Substitutions in a minibinder against a Rap1a immunity protein domain-containing protein

The starting design was an 82-residue minibinder that laid its third and fourth helices, and the loop between them, against a Rap1a immunity protein domain-containing protein. The structures and binding effects described here, however plausible, were computed and not measured.

Target sequence: MKTLFKGIAVAALIALAPNAQAIEPEPILEGAQAYLDNTHDEFGQGFFMGSMISYIENTNNCVPDGMKYSDILPKIAKVVIYDSAILKLKNTSQIVVYSVHKAYPCTKS

Starting design: MSLEEELRRGFEEVKRRYGGDDPEIARKVDEVFEEVLRHVNDPAYVFVKAIEIMGPENVEVANELFEVYIEAKERQRAREAQ

Backbone model:
């Protein structure tokens, strides 16, 4: 479905829109911690991984082609856990966008 | 009114609201404005850069600046559809 993929490819604009349906930030925060600690929270880990992978595959971003998600996701999870701006973000979508682009910026530092 | 003029007006309003006696906030708002103009069609970049420039203590200001940006982009699209 090409139209569906084009709609998903602009997901960053939709995800950040003021009227977007929001998921509370707690599930992605808990999922990132569970992912790094490899704890028994399989749902939280799956939610973190799925949210990040879905965003990365369906948007314009600067995650290097050819990197394995096992190398990509830990860096993103560390942003989610340790970047002090994360706790001020309003919802899961903001956390996803911010953490991916902070971990893999498209511009020179 | 052009997109740049709308952005400037909105950013000045946010600067007045939050940048009264704190020239550092006013300076940071001006820095965000310049980044928006350079990357006007990249909302993810604008969002992240606003938060980075404003810092974690001023994320609420960054969110207001981003709302100005999004609303201005929506008005631009509406004008272009006429």
């Amino acid at each position: 479905m090409k139209t569906l993929f084009k709609g998903i490819a602009v997901a960053a604009l939709i995800a950040l829109a003021p009227n977007a349906q929001a998921i509370e930030p707690e599930p992605i925060l808990e999922g990132a911690q569970a992912y790094l600690d490899n704890t028994h929270d399989e749902f939280g880990q799956g939610f973190f991984m799925g949210s990040m992978i879905s965003y990365i595959e369906n948007t314009n971003n600067c995650v290097p082609d050819g990197m394995k998600y096992s190398d990509i996701l830990p860096k993103i999870a560390k942003v989610v856990i340790y970047d002090s701006a994360i706790l001020k973000l309003k919802n899961t979508s903001q956390i996803v966008v911010y953490s991916v682009h902070k971990a893999y910026p498209c511009t020179k530092s | 009114m052009s997109l740049e003029e709308e952005l400037r007006r909105g950013f000045e309003e946010v600067k007045r609201r939050y940048g009264g006696d704190d020239p550092e906030i006013a300076r940071k708002v001006d820095e965000v404005f310049e980044e928006v103009l350079r990357h006007v069609n990249d909302p993810a970049y604008v969002f992240v850069k606003a938060i980075e420039i404003m810092g974690p203590e001023n994320v609420e200001v960054a969110n207001e600046l981003f709302e100005v940006y999004i609303e201005a982009k929506e008005r631009q699209r509406a004008r272009e559809a006429q």

On the binder's third helix, Pro43 rested on target Leu13, Ala44 on His101, Phe47 on Leu16 and Gln94, Val48 on Tyr98 and His101, and Ile51 on Tyr98, while Glu52 formed a salt bridge with Lys102. In the loop, binder Pro56 lay against target Ser84 and Ala85 and made a backbone hydrogen bond to Lys88. On the fourth helix, binder Val59 met target Lys88, Phe66 met Leu16, and Asn63 and Glu67 both engaged Lys90. Each design was made from, and compared with, the best one so far, termed the baseline.

Design 1 changed binder asparagine 63, which lay against target Lys90, to leucine. Judged against the starting design, its predicted hold on the target was firmer, and it became the baseline. Leu63 kept the Lys90 contact, binder Ile70 gained one with target Leu13, and binder Glu67 lost its salt bridge. Leucine probably suited both its own helix and the nonpolar stem of the lysine.

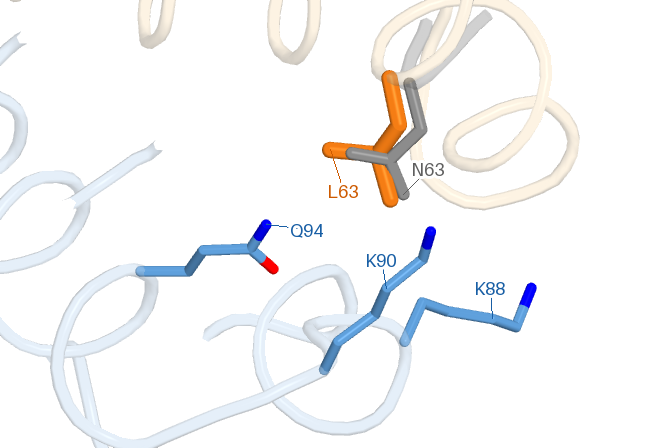
Asparagine 63 to leucine, with the old side chain in gray, the new one in orange, and target Lys88, Lys90 and Gln94 in blue. Dashes in these pictures mark polar contacts in a single prediction; the text follows the consensus of the predictions, so the two can differ.

Design 2 changed binder leucine 63, packed against target Lys90, to glutamine. The variant was predicted to bind about as well, so leucine stayed. Gln63 still touched Lys90 and added a hydrogen bond to target Gln94, while binder Glu67 regained its salt bridge and left target Pro18. Glutamine's methylene groups may have stood in for leucine.

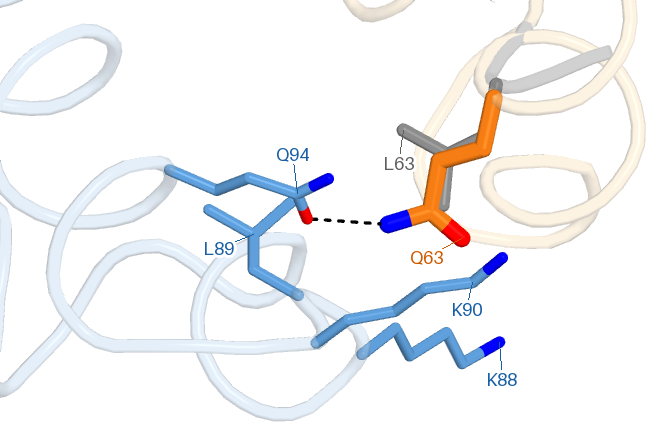
Leucine 63 to glutamine, with target Lys88, Leu89, Lys90 and Gln94.

Design 3 changed binder phenylalanine 47, whose ring touched target Leu16, Gln94 and Tyr98, to leucine. The modelled complex suggested looser binding than the baseline's. Leu47 reached only target Gln94 and Val97, and the binder lost its Glu52 salt bridge and the contact of Pro56 with target Ser84. The smaller side chain apparently could not span Leu16 and Tyr98.

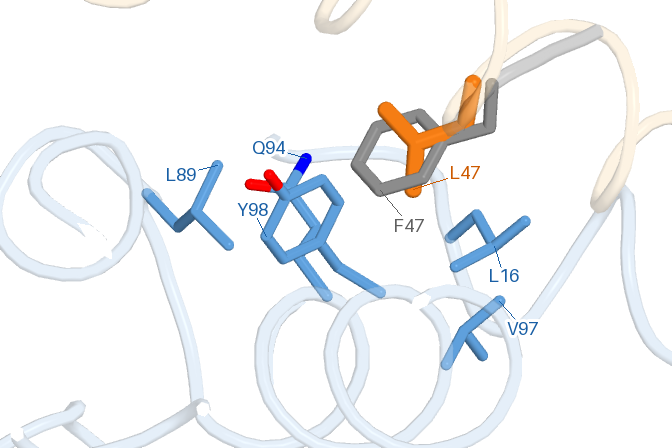
Phenylalanine 47 to leucine, with target Leu16, Gln94, Val97 and Tyr98.

Design 4 changed glutamate 57, a binder loop residue that only grazed target Lys88, to tryptophan. In the model, this made the binder far less sticky toward the target. No reliable bound arrangement emerged, and the faint original contact did not explain so large an effect.

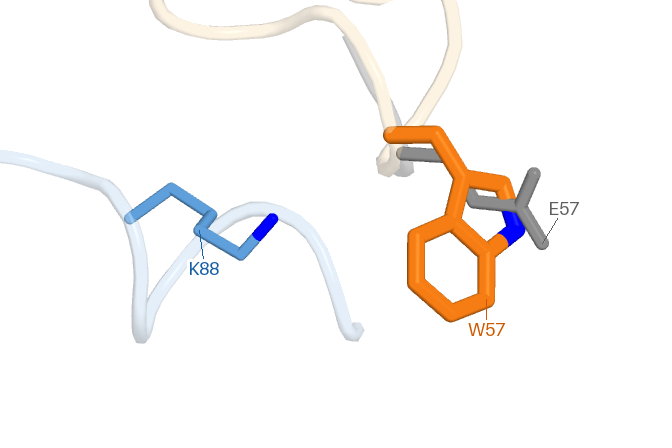
Glutamate 57 to tryptophan, with target Lys88.

Design 5 changed binder glutamate 52, which lay against target Lys102 and paired with its charge, to valine. Predicted affinity fell sharply, and the binder could not be placed with confidence. Valine cannot form a salt bridge, so the result suggested that this charge pair helped anchor the third helix.

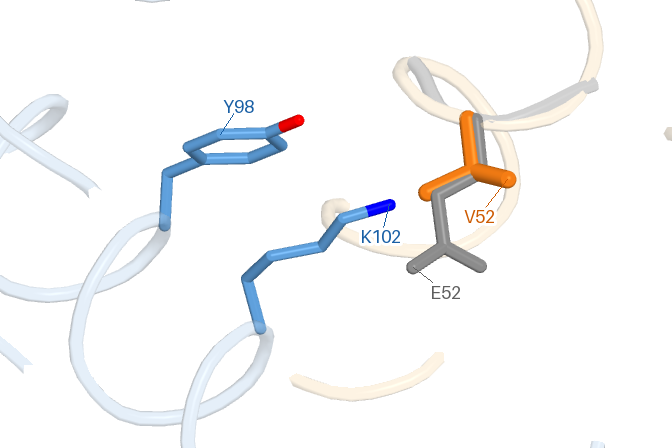
Glutamate 52 to valine, laid onto the baseline's pose, with target Tyr98 and Lys102.

Design 6 changed binder phenylalanine 47, in contact with target Leu16, Gln94 and Tyr98, to glutamine. Against the baseline, its computed hold was far looser. Gln47 touched target Gln94 and Val97, and the binder shifted: its Val48 gained Val97, but Pro43, Phe66 and Glu67 left target Leu13, Leu16 and Pro18, respectively. A polar amide was probably a poor match for this largely nonpolar site.

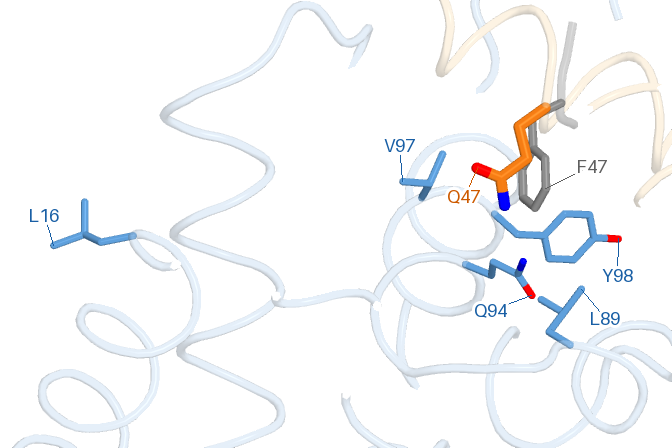
Phenylalanine 47 to glutamine, with target Leu16, Gln94, Val97 and Tyr98.

Design 7 changed binder valine 48, which rested on target Tyr98, to leucine. The variant was predicted to bind far worse, and its position on the target was uncertain. The close approach of the two helices may have left no room for a longer side chain.

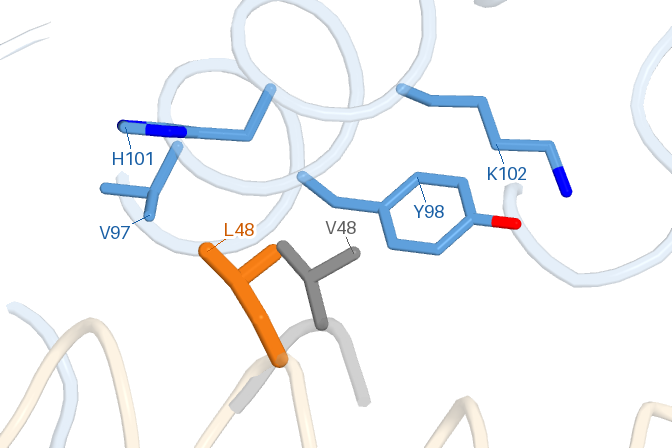
Valine 48 to leucine, with target Val97, Tyr98, His101 and Lys102.

Design 8 changed binder leucine 63, beside target Lys90, to aspartate. The modelled complex indicated that the substitution loosened binding, even though Asp63 formed a salt bridge with Lys90 and a hydrogen bond to target Gln94. These bonds may not have repaid the cost of stripping water from a carboxylate and placing a poor helix former in the fourth helix.

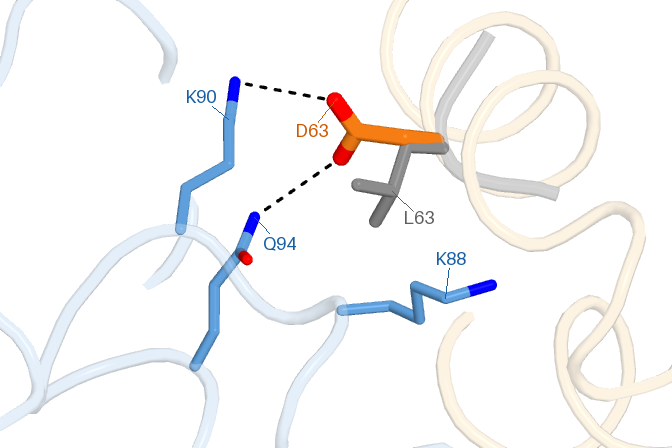
Leucine 63 to aspartate, with target Lys88, Lys90 and Gln94.

Design 9 changed binder isoleucine 51, which pressed against target Tyr98, to tryptophan. The substitution was predicted to leave the binder far less able to stick to the target. No dependable complex was obtained, possibly because the bulky indole could not fit where isoleucine had met the tyrosine ring.

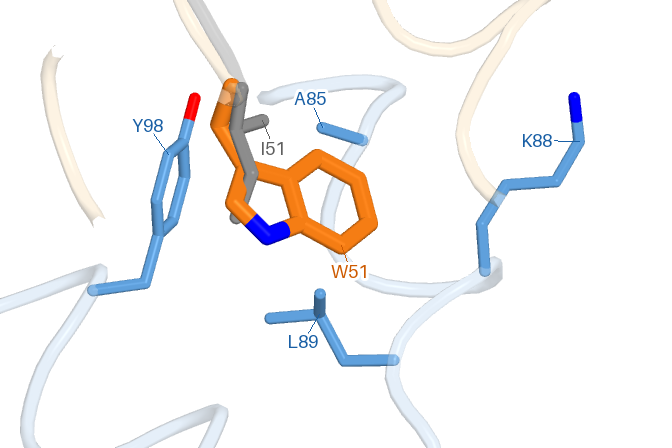
Isoleucine 51 to tryptophan, laid onto the baseline's pose, with target Ala85, Lys88, Leu89 and Tyr98.

Design 10 changed arginine 77, which touched target Leu13 from the binder's fourth helix, to leucine. Predicted affinity rose, and this design, carrying Leu63 and Leu77, became the baseline. Leu77 made no persistent contact with the target, so direct packing did not explain the gain. Removing a charge from beside a nonpolar patch may have helped.

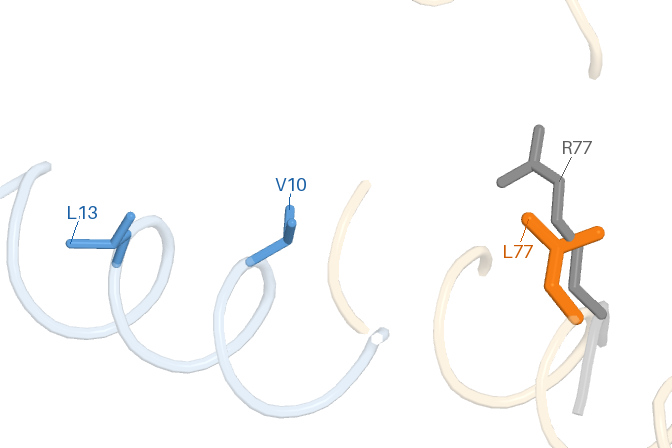
Arginine 77 to leucine, with target Val10 and Leu13.

Design 11 changed binder leucine 63, still against target Lys90, to valine. Judged against the new baseline, its predicted grip was far looser. Val63 nevertheless kept the Lys90 contact, binder Glu67 regained its salt bridge, and binder Pro43 and Lys73 reached target Ala12 and Leu13, respectively. These contacts did not account for the loss, though valine's branching next to the backbone may have strained the helix.

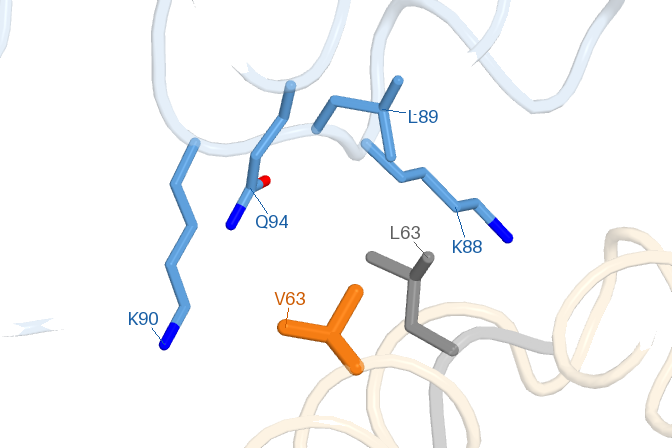
Leucine 63 to valine, with target Lys88, Leu89, Lys90 and Gln94.

Design 12 again changed binder leucine 63, the neighbour of target Lys90, to glutamine, now with Leu77 present. The variant was expected to bind about as well, and the baseline stood. Gln63 again touched Lys90 and hydrogen-bonded to target Gln94, which suggested that a polar residue could serve here if it was also comfortable in a helix.

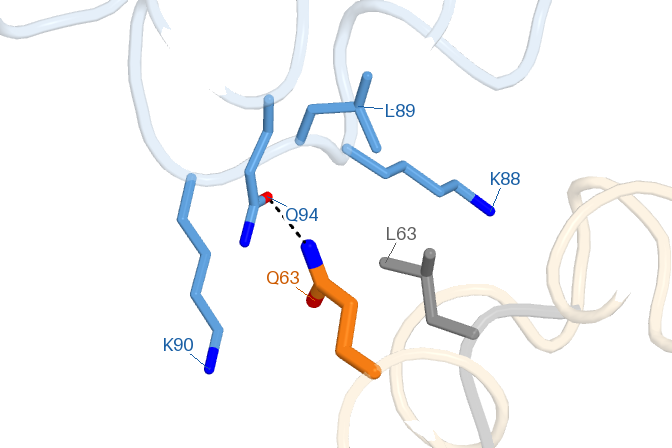
Leucine 63 to glutamine, shown with target Lys88, Leu89, Lys90 and Gln94.

Design 13 changed binder phenylalanine 66 to alanine. The ring had touched target Leu16 at the start but had no lasting target contact in the baseline. The modelled complex suggested tighter binding, and Ala66 joined Leu63 and Leu77 in the baseline. Ala66 made no lasting contact either, but binder Ile70 reached target Leu16, and binder Lys73 and Glu74 reached target Leu13. Removing the ring probably let the fourth helix settle against these leucines.

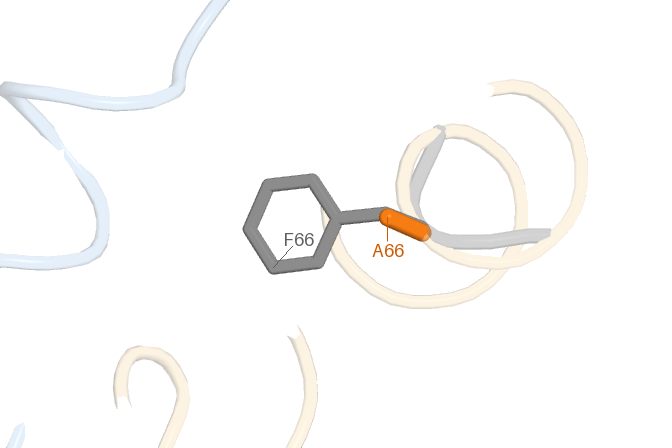
Phenylalanine 66 to alanine, with no target residue near enough to be drawn.

Design 14 changed binder leucine 63, in contact with target Lys90, back to asparagine. In the model, this rendered the binder less sticky toward the target. Asn63 touched Lys90 and hydrogen-bonded to target Gln94 just as glutamine had, so the difference may have lain in asparagine's weaker preference for helices.

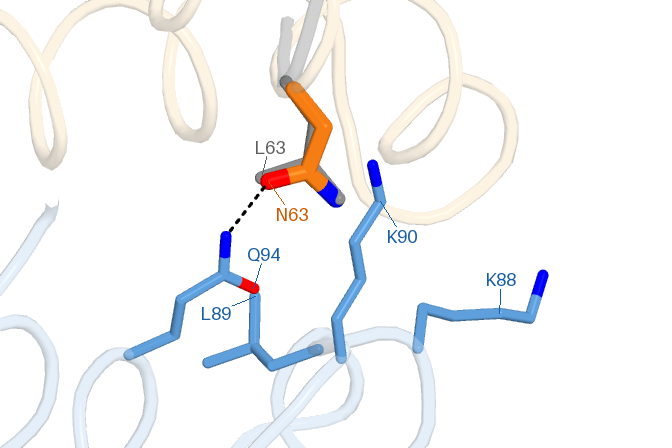
Leucine 63 to asparagine, with target Lys88, Leu89, Lys90 and Gln94.

Design 15 changed binder glutamate 52, the salt-bridge partner of target Lys102, to aspartate. Computed affinity stayed about where it was, and glutamate was retained. Asp52 preserved the bridge. Taken with the valine result, this implied that negative charge mattered more here than side-chain length.

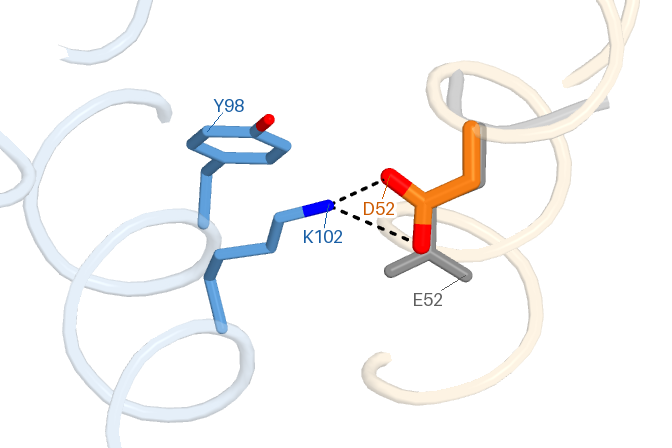
Glutamate 52 to aspartate, with target Tyr98 and Lys102.

Design 16 changed binder phenylalanine 47, set among target Leu16, Gln94 and Tyr98, to tryptophan. Compared with the baseline, its predicted hold was far weaker, and no trustworthy placement was found. Aromatic character alone was apparently insufficient, and the larger ring system may have overfilled the site.

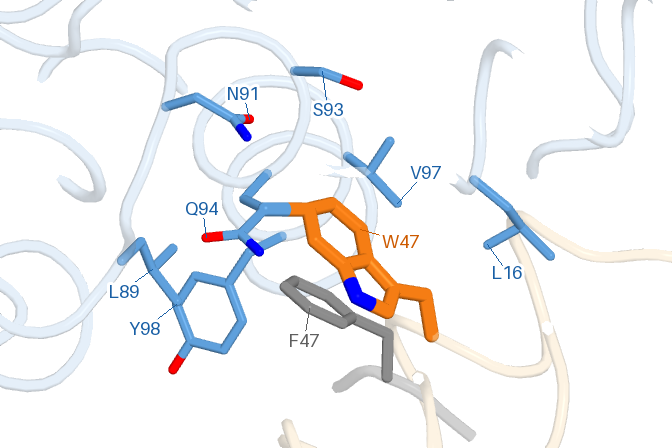
Phenylalanine 47 to tryptophan, with target residues including Leu16, Gln94, Val97 and Tyr98.

Design 17 changed binder alanine 44, which sat against target His101, to isoleucine. The variant was predicted to bind far worse, although Ile44 kept His101 and also reached target Ala12 and Val97. The added contacts may have reflected crowding where only a small side chain fitted well.

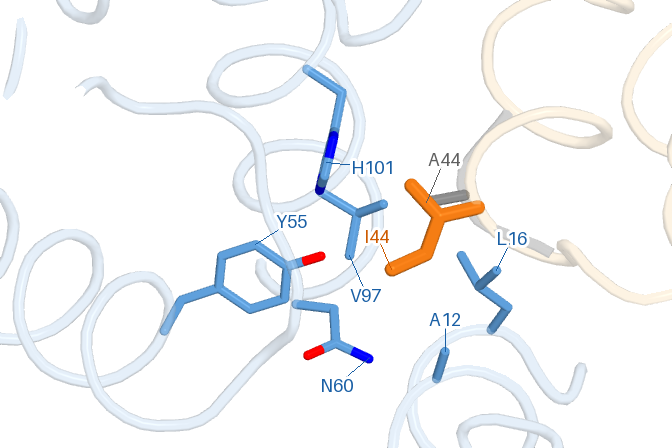
Alanine 44 to isoleucine, with target residues including Ala12, Leu16, Val97 and His101.

Design 18 changed binder isoleucine 51, still against target Tyr98, to tryptophan, this time with Ala66 and Leu77 present. The modelling pointed to far looser binding and again gave no reliable complex. The substitutions in the fourth helix had apparently made no room for an indole here.

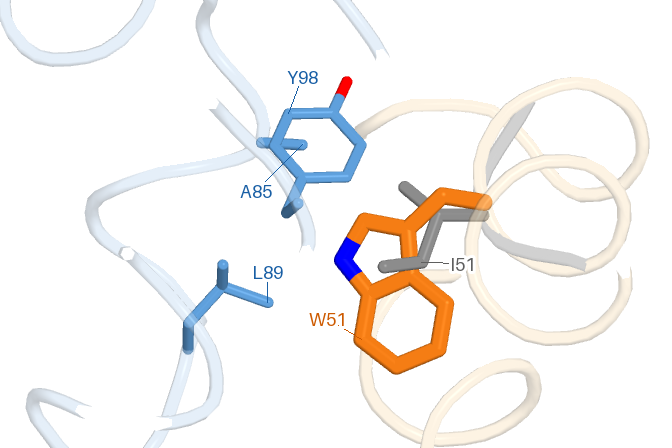
Isoleucine 51 to tryptophan, laid onto the baseline's pose, with target Ala85, Leu89 and Tyr98.

The best overall was design 13, which combined asparagine 63 to leucine, arginine 77 to leucine and phenylalanine 66 to alanine. It was predicted to bind far better than the starting design, and its interface was modelled with confidence.

Final design: MSLEEELRRGFEEVKRRYGGDDPEIARKVDEVFEEVLRHVNDPAYVFVKAIEIMGPENVEVALELAEVYIEAKERQLAREAQ

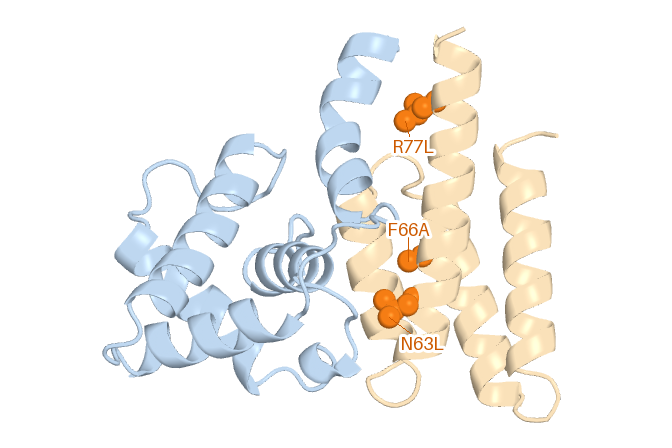
The final complex, with the target in pale blue, the binder in pale orange, and the side chains that differ from the start as orange spheres.

The predictions favoured a binder whose third helix carried the interface with closely fitted side chains: a small Ala44 against target His101, Phe47 spanning target Leu16, Gln94 and Tyr98, and the compact, nonpolar Val48 and Ile51 against target Tyr98. Binder position 52 called for an acid, either glutamate or aspartate, opposite target Lys102. On the fourth helix, they favoured leucine or glutamine at 63 against target Lys90, alanine at 66 and leucine at 77. The last two seemed to act indirectly, with binder Ile70, Lys73 and Glu74 covering the patch formed by target Leu13 and Leu16.

The predictions disfavoured added bulk at binder positions 44, 48 and 51, every replacement tried for Phe47, valine in place of the acid at 52, tryptophan at loop position 57, and asparagine, aspartate or valine at 63. Extra contacts alone were no guide to predicted affinity, which appeared to depend more on each side chain suiting both its space and its helix.